User: The target is a DinB-like domain-containing protein from Bacteroidota.

Target sequence: MKTTLLENLEKSRNYTIQTAQSMPENKFDFKPVDEVWSFKELIHHIAYCIQWMEDNFLKNKEADWAPPSVKGSKSEIIDYINKAYADVTSTIKGVEKLTDAQINGVYAIIDHSTHHRGQAVTYLRCNHIDPPEYVFLA

Starting nanobody, numbered sequentially along the chain: EVQLQESGGGLVQAGGSLRLSCAASGSISSFFLMGWYRQAPGKQREVVAVIFMGGRISYVDSVKGRFTISRDNAKNTVYLQMNSLKPEDTAVYYCNVLEMDDRDRQEWGKGTLVTVSS

Computed backbone of the complex, before any changes:
Amino acid sequence: MKTTLLENLEKSRNYTIQTAQSMPENKFDFKPVDEVWSFKELIHHIAYCIQWMEDNFLKNKEADWAPPSVKGSKSEIIDYINKAYADVTSTIKGVEKLTDAQINGVYAIIDHSTHHRGQAVTYLRCNHIDPPEYVFLA
Amino acid sequence: EVQLQESGGGLVQAGGSLRLSCAASGSISSFFLMGWYRQAPGKQREVVAVIFMGGRISYVDSVKGRFTISRDNAKNTVYLQMNSLKPEDTAVYYCNVLEMDDRDRQEWGKGTLVTVSS
């Protein structure tokens, strides 16, 4: 169970990073329409939600939903994604046996990332950029 | 805007049962995460039970086997069935909805007090 979760978490991380890296720096603020996030805001949201779900479900710590102002370069946002996934991986590795709550928390992180990564692929298509190849989980 | 109304709290003796309800009203596009949190006097609010996107359900260890979260989509209502109540379950119970479709919004209910006497 834990090995499969770590494999899927790593696949999720790599797919998210490759998707974000595919958008050029000068298009990182692109919005398909005014009513939705920019690409930068969308990718930032993925990272913030990973941290929030880690706190609430992996660590059983109440954390307020208070997303910070989205700032930084493309590289800083991608570093945020990497750190968010790395922290989850470290937390999972530090637990001898995962509880059902923790297992479901990891699935929630992967499901949420998959949802918004699908949106991000559409942003890439709007800019005539081919997205990374689809990755199936184990 | 989504508005949440909890009901079903009260005073109950240890070993007893209560059923909490949370009715959601207003404009609801989708739910990503629905849940129950609680705050005991002098303590931080903690997660009790959640329904994740995709239907997965999670409980904090201290309530497993005793509490059951469920939902009625036709009534936009989520329930928490609390059995085998203990004095340490005494808290204000809050309903929470987190919408994560295309704009993040979080809504809290006003809370309902559950008191479990020994």
């Amino acid at each position: 169970m834990k090995t499969t979760l770590l494999e899927n978490l790593e696949k999720s991380r790599n797919y998210t990073i490759q998707t974000a890296q595919s958008m050029p720096e000068n298009k990182f603020d692109f919005k398909p329409v005014d009513e939705v996030w920019s690409f930068k805001e969308l990718i930032h949201h993925i990272a913030y939600c990973i941290q929030w779900m880690e706190d609430n479900f992996l660590k059983n710590k109440e954390a307020d939903w208070a997303p910070p102002s989205v700032k930084g370069s493309k590289s800083e946002i991608i570093d945020y994604i990497n750190k968010a996934y790395a922290d989850v991986t470290s937390t999972i590795k530090g637990v001898e046996k995962l509880t059902d709550a923790q297992i479901n928390g990891v699935y929630a992180i992967i499901d949420h990332s998959t949802h918004h990564r699908g949106q991000a692929v559409t942003y890439l298509r709007c800019n005539h950029i081919d997205p990374p190849e689809y990755v199936f989980l184990a | 805007e989504v508005q949440l109304q909890e009901s079903g709290g009260g005073l109950v003796q240890a070993g007893g049962s209560l059923r909490l309800s949370c009715a959601a009203s207003g404009s609801i596009s989708s739910f990503f995460l629905m849940g129950w949190y609680r705050q005991a006097p002098g303590k931080q609010r903690e997660v009790v039970a959640v329904i994740f996107m995709g239907g997965r359900i999670s409980y904090v260890d201290s309530v497993k086997g005793r509490f059951t979260i469920s939902r009625d989509n036709a009534k936009n209502t989520v329930y928490l069935q609390m059995n085998s109540l203990k004095p340490e379950d005494t808290a204000v119970y809050y309903c929470n909805v987190l919408e994560m479709d295309d704009r993040d919004r979080q809504e809290w209910g006003k809370g309902t007090l559950v008191t479990v006497s020994s």

Expert: All structures and outcomes here are computed predictions, with no experimental confirmation.

User: What do F32E, L33K and L98M do in the nanobody?

Expert: Predicted binding is reduced. In the starting design, binder Phe32 rests against target Met53 and His112, binder Leu33 against target Phe57, and binder Leu98 against target Trp52 and Trp65. The variant cannot be placed reliably. Two new charges may suit this largely nonpolar surface poorly. The starting design remains the reference, the best so far, on which the next mutations are made.

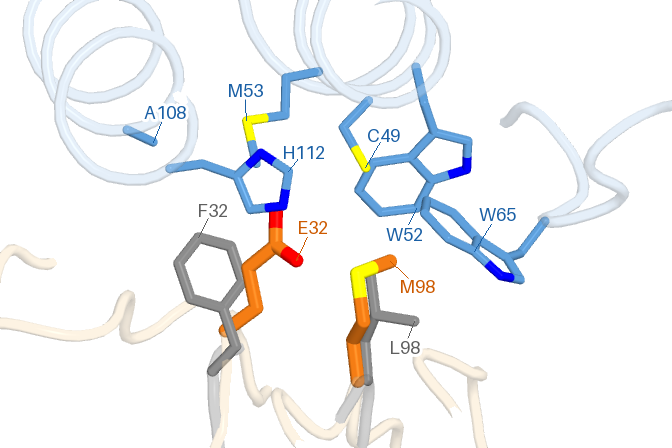
F32E and L98M overlaid on the earlier pose, with old side chains gray, new ones orange, and target residues including Met53, Trp65 and His112 blue. Throughout, dashed lines are the polar contacts of just the one model drawn; some don't hold up in repeat predictions, and the text doesn't count them.

User: What about M100F, D104F and Q106W?

Expert: These are expected to reduce affinity. All three original CDR3 residues touch target Trp65, and binder Asp104 also hydrogen-bonds to target His45. No dependable pose emerges, but three aromatic replacements could crowd the loop, and phenylalanine cannot keep that hydrogen bond.

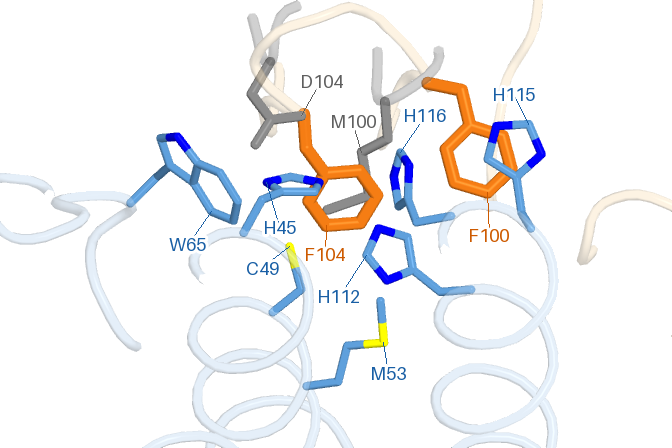
D104F and M100F, with target His45, Trp65 and His112.

User: How do R56I, D101E and R103H fare?

Expert: They reduce predicted binding and leave the pose uncertain. In the reference, binder Arg56 lies against target Tyr107, the backbone of binder Asp101 hydrogen-bonds to target Gln119, and binder Arg103 grazes target Glu35 and Trp37. Isoleucine may lack the reach to meet the tyrosine, though its effect is not isolated.

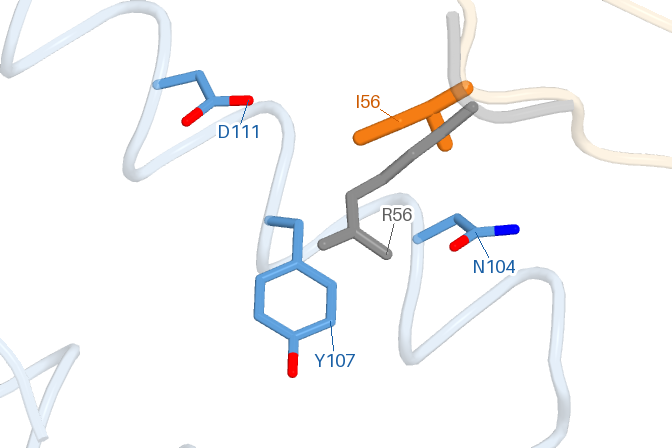
R56I overlaid on the earlier pose, with target Asn104, Tyr107 and Asp111.

User: And F32S, F52N and M100Y?

Expert: Predicted binding is reduced, with no trustworthy placement. Binder Phe32 and Met100 originally share target Met53 and His112, while binder Phe52 covers target Phe57 and Ala108. Trading two phenyl rings for small polar groups probably sacrifices hydrophobic packing.

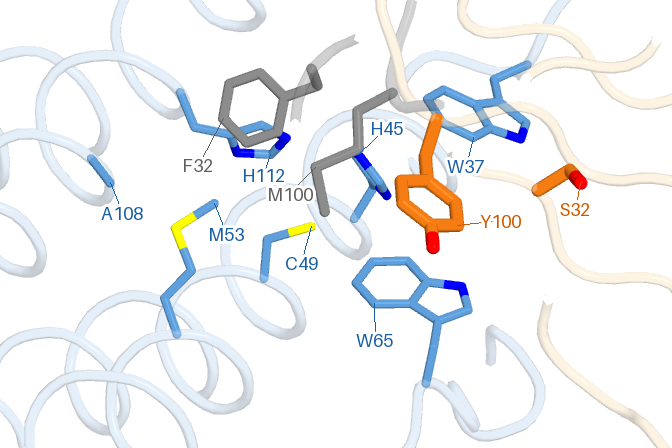
M100Y and F32S, with target Cys49, Met53 and His112.

User: What happens with D101N and D102I?

Expert: The pair is expected to reduce affinity. Binder Asp101 bonds to target Gln119 through its backbone, which asparagine could also do, and binder Asp102 only brushes target Trp37. The variant's pose is unresolved, and these contacts do not explain the loss.

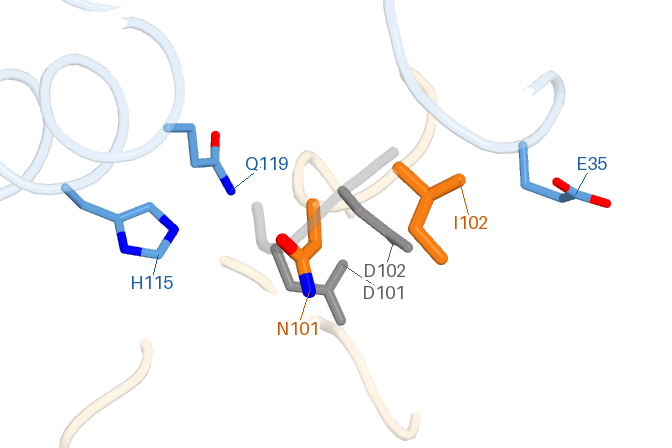
D101N and D102I, with target Glu35, His115 and Gln119.

User: What about L98D, D102S and D104L?

Expert: Predicted binding is reduced, and the variant has no reliable pose. Binder Leu98, beside target Trp52 and Trp65, becomes charged, while binder Asp104 loses the carboxylate that bonds to target His45. Both changes plausibly mismatch their surroundings.

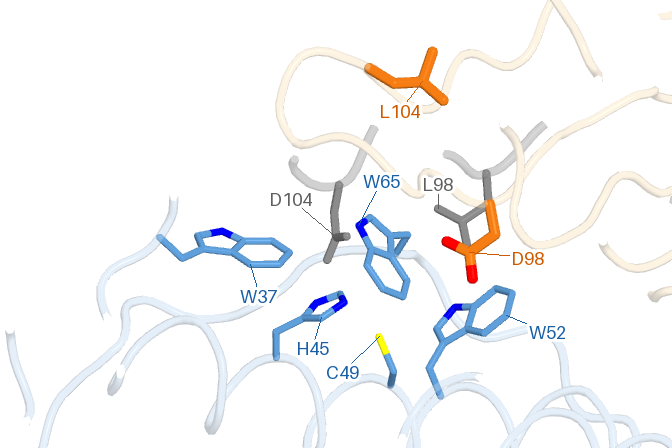
D104L and L98D overlaid on the earlier pose, with target His45, Trp52 and Trp65.

User: How do F32L and Q106E fare?

Expert: Predicted binding is greatly improved, and this variant becomes the reference. Binder Leu32 keeps the contacts with target Met53 and His112 and adds Cys49 and Trp65. Binder Glu106 lies against target Trp65, as the glutamine did.

Elsewhere, binder Arg45 gains a salt bridge to target Glu62, binder Phe52 reaches target Met53, and the binder's own Met53 meets target Asp111, while binder Met100 leaves target Trp65. The smaller leucine may let the surfaces settle together, but neither mutation is tested alone.

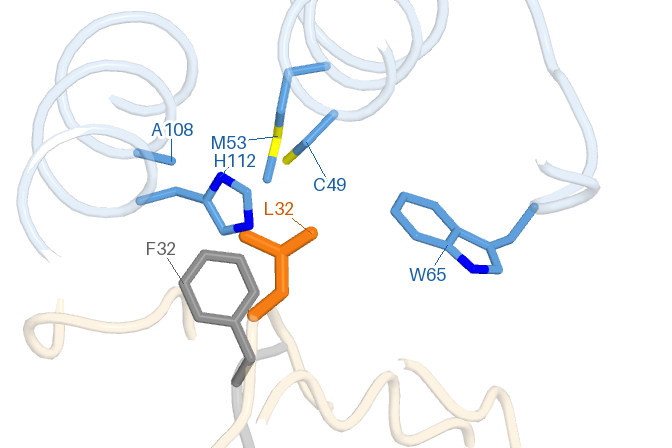
F32L, with target Cys49, Met53, Trp65 and His112.

User: What do F52Y, D102N and R105H do?

Expert: They are expected to reduce affinity sharply, and no credible pose is found. In the reference, binder Phe52 nestles among target Met53, Phe57, Asn104 and Ala108. Binder Asp102 touches target Val36, and binder Arg105 has no consistent partner. A tyrosine hydroxyl may be hard to accommodate in the mostly nonpolar site around the ring.

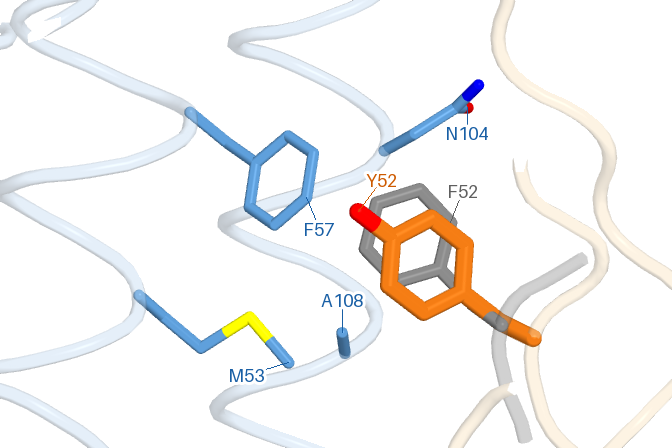
F52Y overlaid on the earlier pose, with target Met53, Phe57, Asn104 and Ala108.

User: And just F52Y and R105H?

Expert: Predicted binding is again greatly reduced, with the pose uncertain, so the loss does not require D102N. Because binder Phe52 is well packed and binder Arg105 has no lasting target contact, the added hydroxyl is the likelier cause. An effect of R105H on loop shape remains possible.

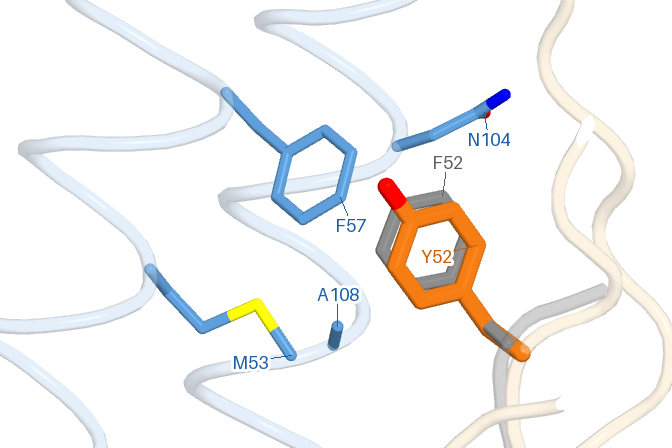
F52Y superimposed on the earlier pose, beside target Met53, Phe57 and Ala108.

User: What happens with L32F, L98Y and E106M?

Expert: This set is expected to enhance affinity, and it becomes the reference. Binder Leu98 touched target Trp52 and Trp65. Its replacement, Tyr98, hydrogen-bonds to target His45 and His112 while packing against Cys49, Trp65 and His112. Binder Met106 keeps target Trp65 and adds Trp52. The restored binder Phe32 sits against target Ala108, Asp111 and His112, giving up the leucine's contacts with Cys49, Met53 and Trp65.

Binder Tyr37 also gains a hydrogen bond to target Asn56, and binder Ser58 meets target Ala101, although the salt bridge to target Glu62 disappears. Tyrosine plausibly suits a site mixing histidines with nonpolar groups, while flexible methionine covers the tryptophans, but the credit belongs to the combination.

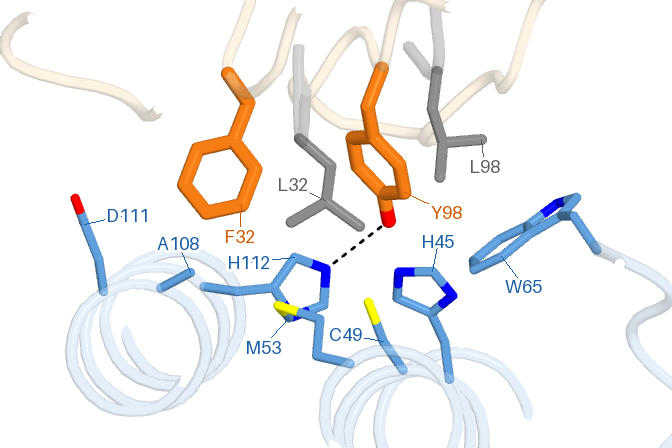
L32F and L98Y, with target His45, Trp65, Ala108 and His112.

User: What about F32V, S58I and D101M?

Expert: Predicted binding is strongly reduced, without a dependable pose. Valine offers less surface than binder Phe32 to target Ala108, Asp111 and His112, and isoleucine cannot reproduce the hydrogen bond from binder Ser58 to target Asn104. Either could matter, as could replacing binder Asp101, whose backbone now bonds to target His115.

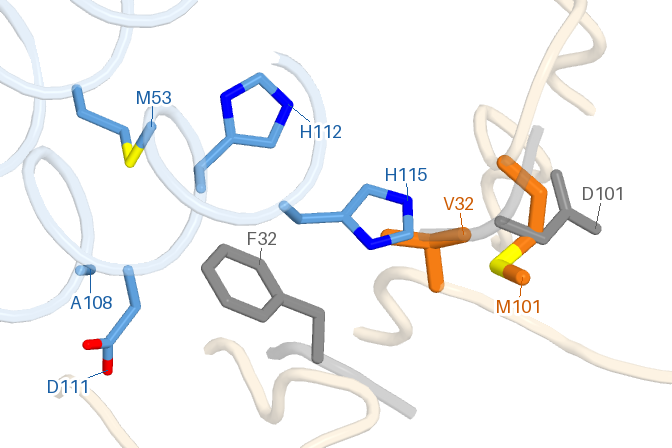
D101M and F32V, with target Ala108, Asp111, His112 and His115.

User: How do Y98M and M106Q fare?

Expert: They greatly reduce predicted binding, and the pose shifts. Binder Met98 retains only target Trp65, losing the tyrosine's bonds to target His45 and His112. Binder Gln106 has no stable contact where methionine covered the tryptophans. Binder Met100 picks up target His45 and Trp65, but binder Phe32 leaves target Ala108 and Asp111, and binder Tyr37 loses its bond to target Asn56. This round suggests that binder Tyr98 and Met106, taken as a pair, anchor the wider interface.

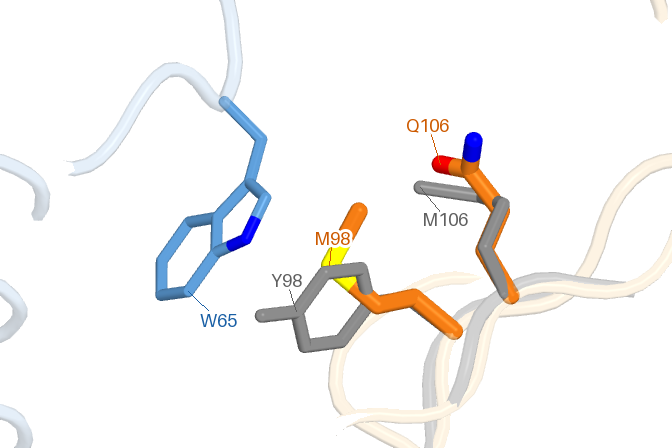
Y98M and M106Q with target Trp65, the old binder overlaid on the new pose.

User: And I57L, D104A and M106L?

Expert: These are expected to reduce affinity substantially, and the binder's placement becomes unclear. In the reference, binder Asp104 hydrogen-bonds to target His45, His112 and His116, which alanine's side chain cannot do. That seems the likeliest cause, since binder Ile57 only skims target Asn104 and binder position 106 stays hydrophobic. Branched leucine might still fit the tryptophans less well.

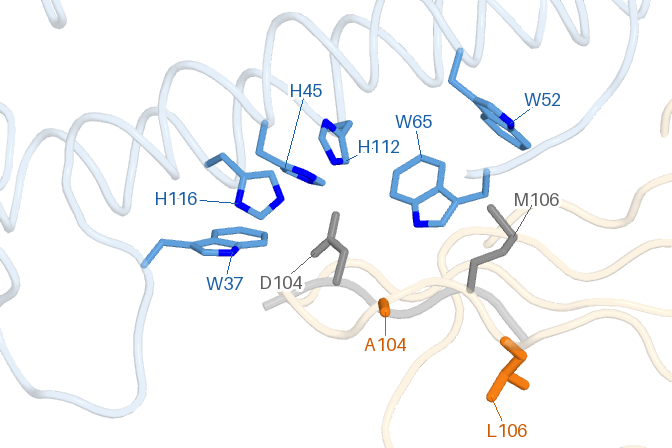
D104A and M106L overlaid on the earlier pose, with target His45, Trp52, Trp65, His112 and His116.

User: What do F32Y and S58G do?

Expert: Predicted binding is greatly reduced. Binder Tyr32 gains a hydrogen bond to target Asp111 but loses the phenylalanine's packing against Ala108 and His112. Binder Gly58 hardly reaches target Ala101 and Asn104, whereas serine packed against the first and bonded to the second. The backbone of binder Ile57 now bonds to target Asn104. The new hydrogen bonds apparently fail to repay the lost contacts.

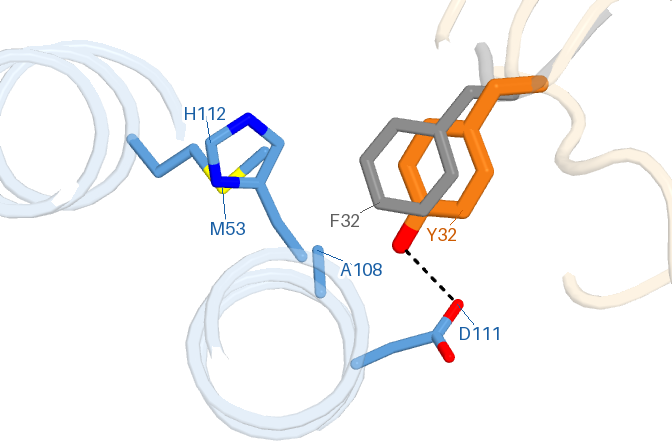
F32Y, with target Ala108, Asp111 and His112.

User: What about F52V, D102N and R103K?

Expert: A large reduction in affinity is expected, with no reliable pose. Valine probably cannot fill the space binder Phe52 occupies against target Phe57, Asn104 and Ala108. Lysine may not replace binder Arg103, which bonds to the backbone of target Glu35 and lies along Val36 and Trp37. Binder Asp102 uses its backbone to reach target Gln119, so its part is less clear.

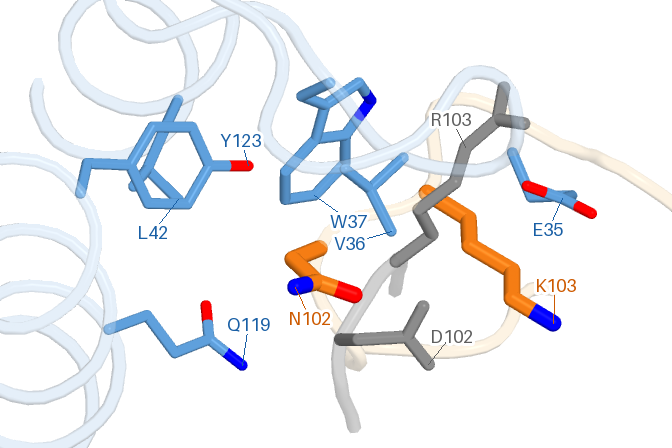
R103K and D102N, with target Glu35, Val36, Trp37 and Gln119.

User: What happens with D104R and M106S?

Expert: Predicted binding is sharply reduced, and the pose is unresolved. Arginine puts a long, positive side chain where binder Asp104 bonds to the target's histidines, and serine is probably too small and polar to cover target Trp52 and Trp65 as binder Met106 does. The reference stays.

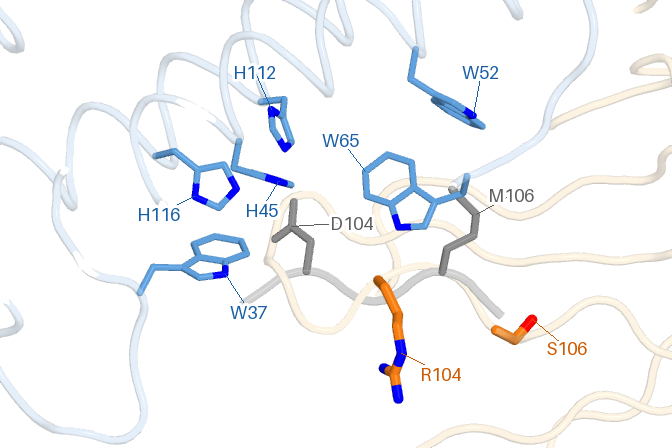
D104R and M106S overlaid on the earlier pose, with target His45, Trp52, Trp65, His112 and His116.

User: Which design is best overall, and what does this target want from a binder?

Expert: The best comes from the tenth round and differs from the start by L98Y and Q106M. Its predicted binding is greatly improved over the start, and its interface is modelled with confidence.

Final sequence: EVQLQESGGGLVQAGGSLRLSCAASGSISSFFLMGWYRQAPGKQREVVAVIFMGGRISYVDSVKGRFTISRDNAKNTVYLQMNSLKPEDTAVYYCNVYEMDDRDRMEWGKGTLVTVSS

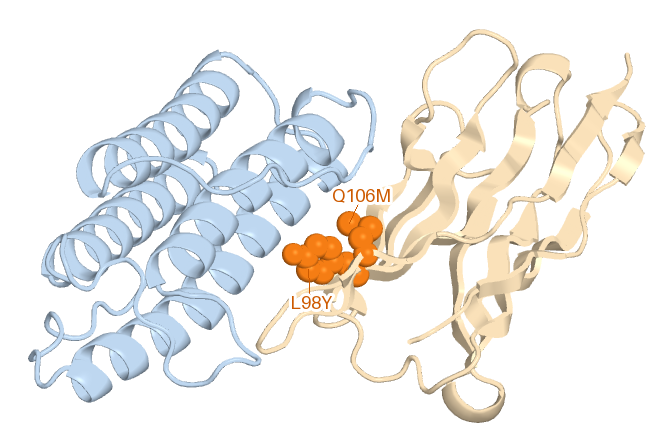
The whole final complex, with the target pale blue, the binder pale orange and side chains that differ from the start as orange spheres.

The predictions favor a CDR3 that offers hydrogen bonds to the target's histidines and nonpolar surface to its tryptophans. Binder Tyr98 and Asp104 share target His45 and His112, the aspartate also reaches target His116, and binder Met106 spans target Trp52 and Trp65.

Outside that loop, they favor phenylalanine at binder position 52, against target Phe57 and Ala108, and a sizeable hydrophobic residue at binder position 32, where leucine and phenylalanine each appear in an improved design. A small hydrogen-bonding serine at binder position 58 appears to suit target Asn104.

They disfavor variants with polar or small residues at binder positions 32 and 52, even tyrosine, and those that replace binder Asp104 or give up the Tyr98 and Met106 pair. Since every round combines mutations, these preferences for individual positions remain inferences.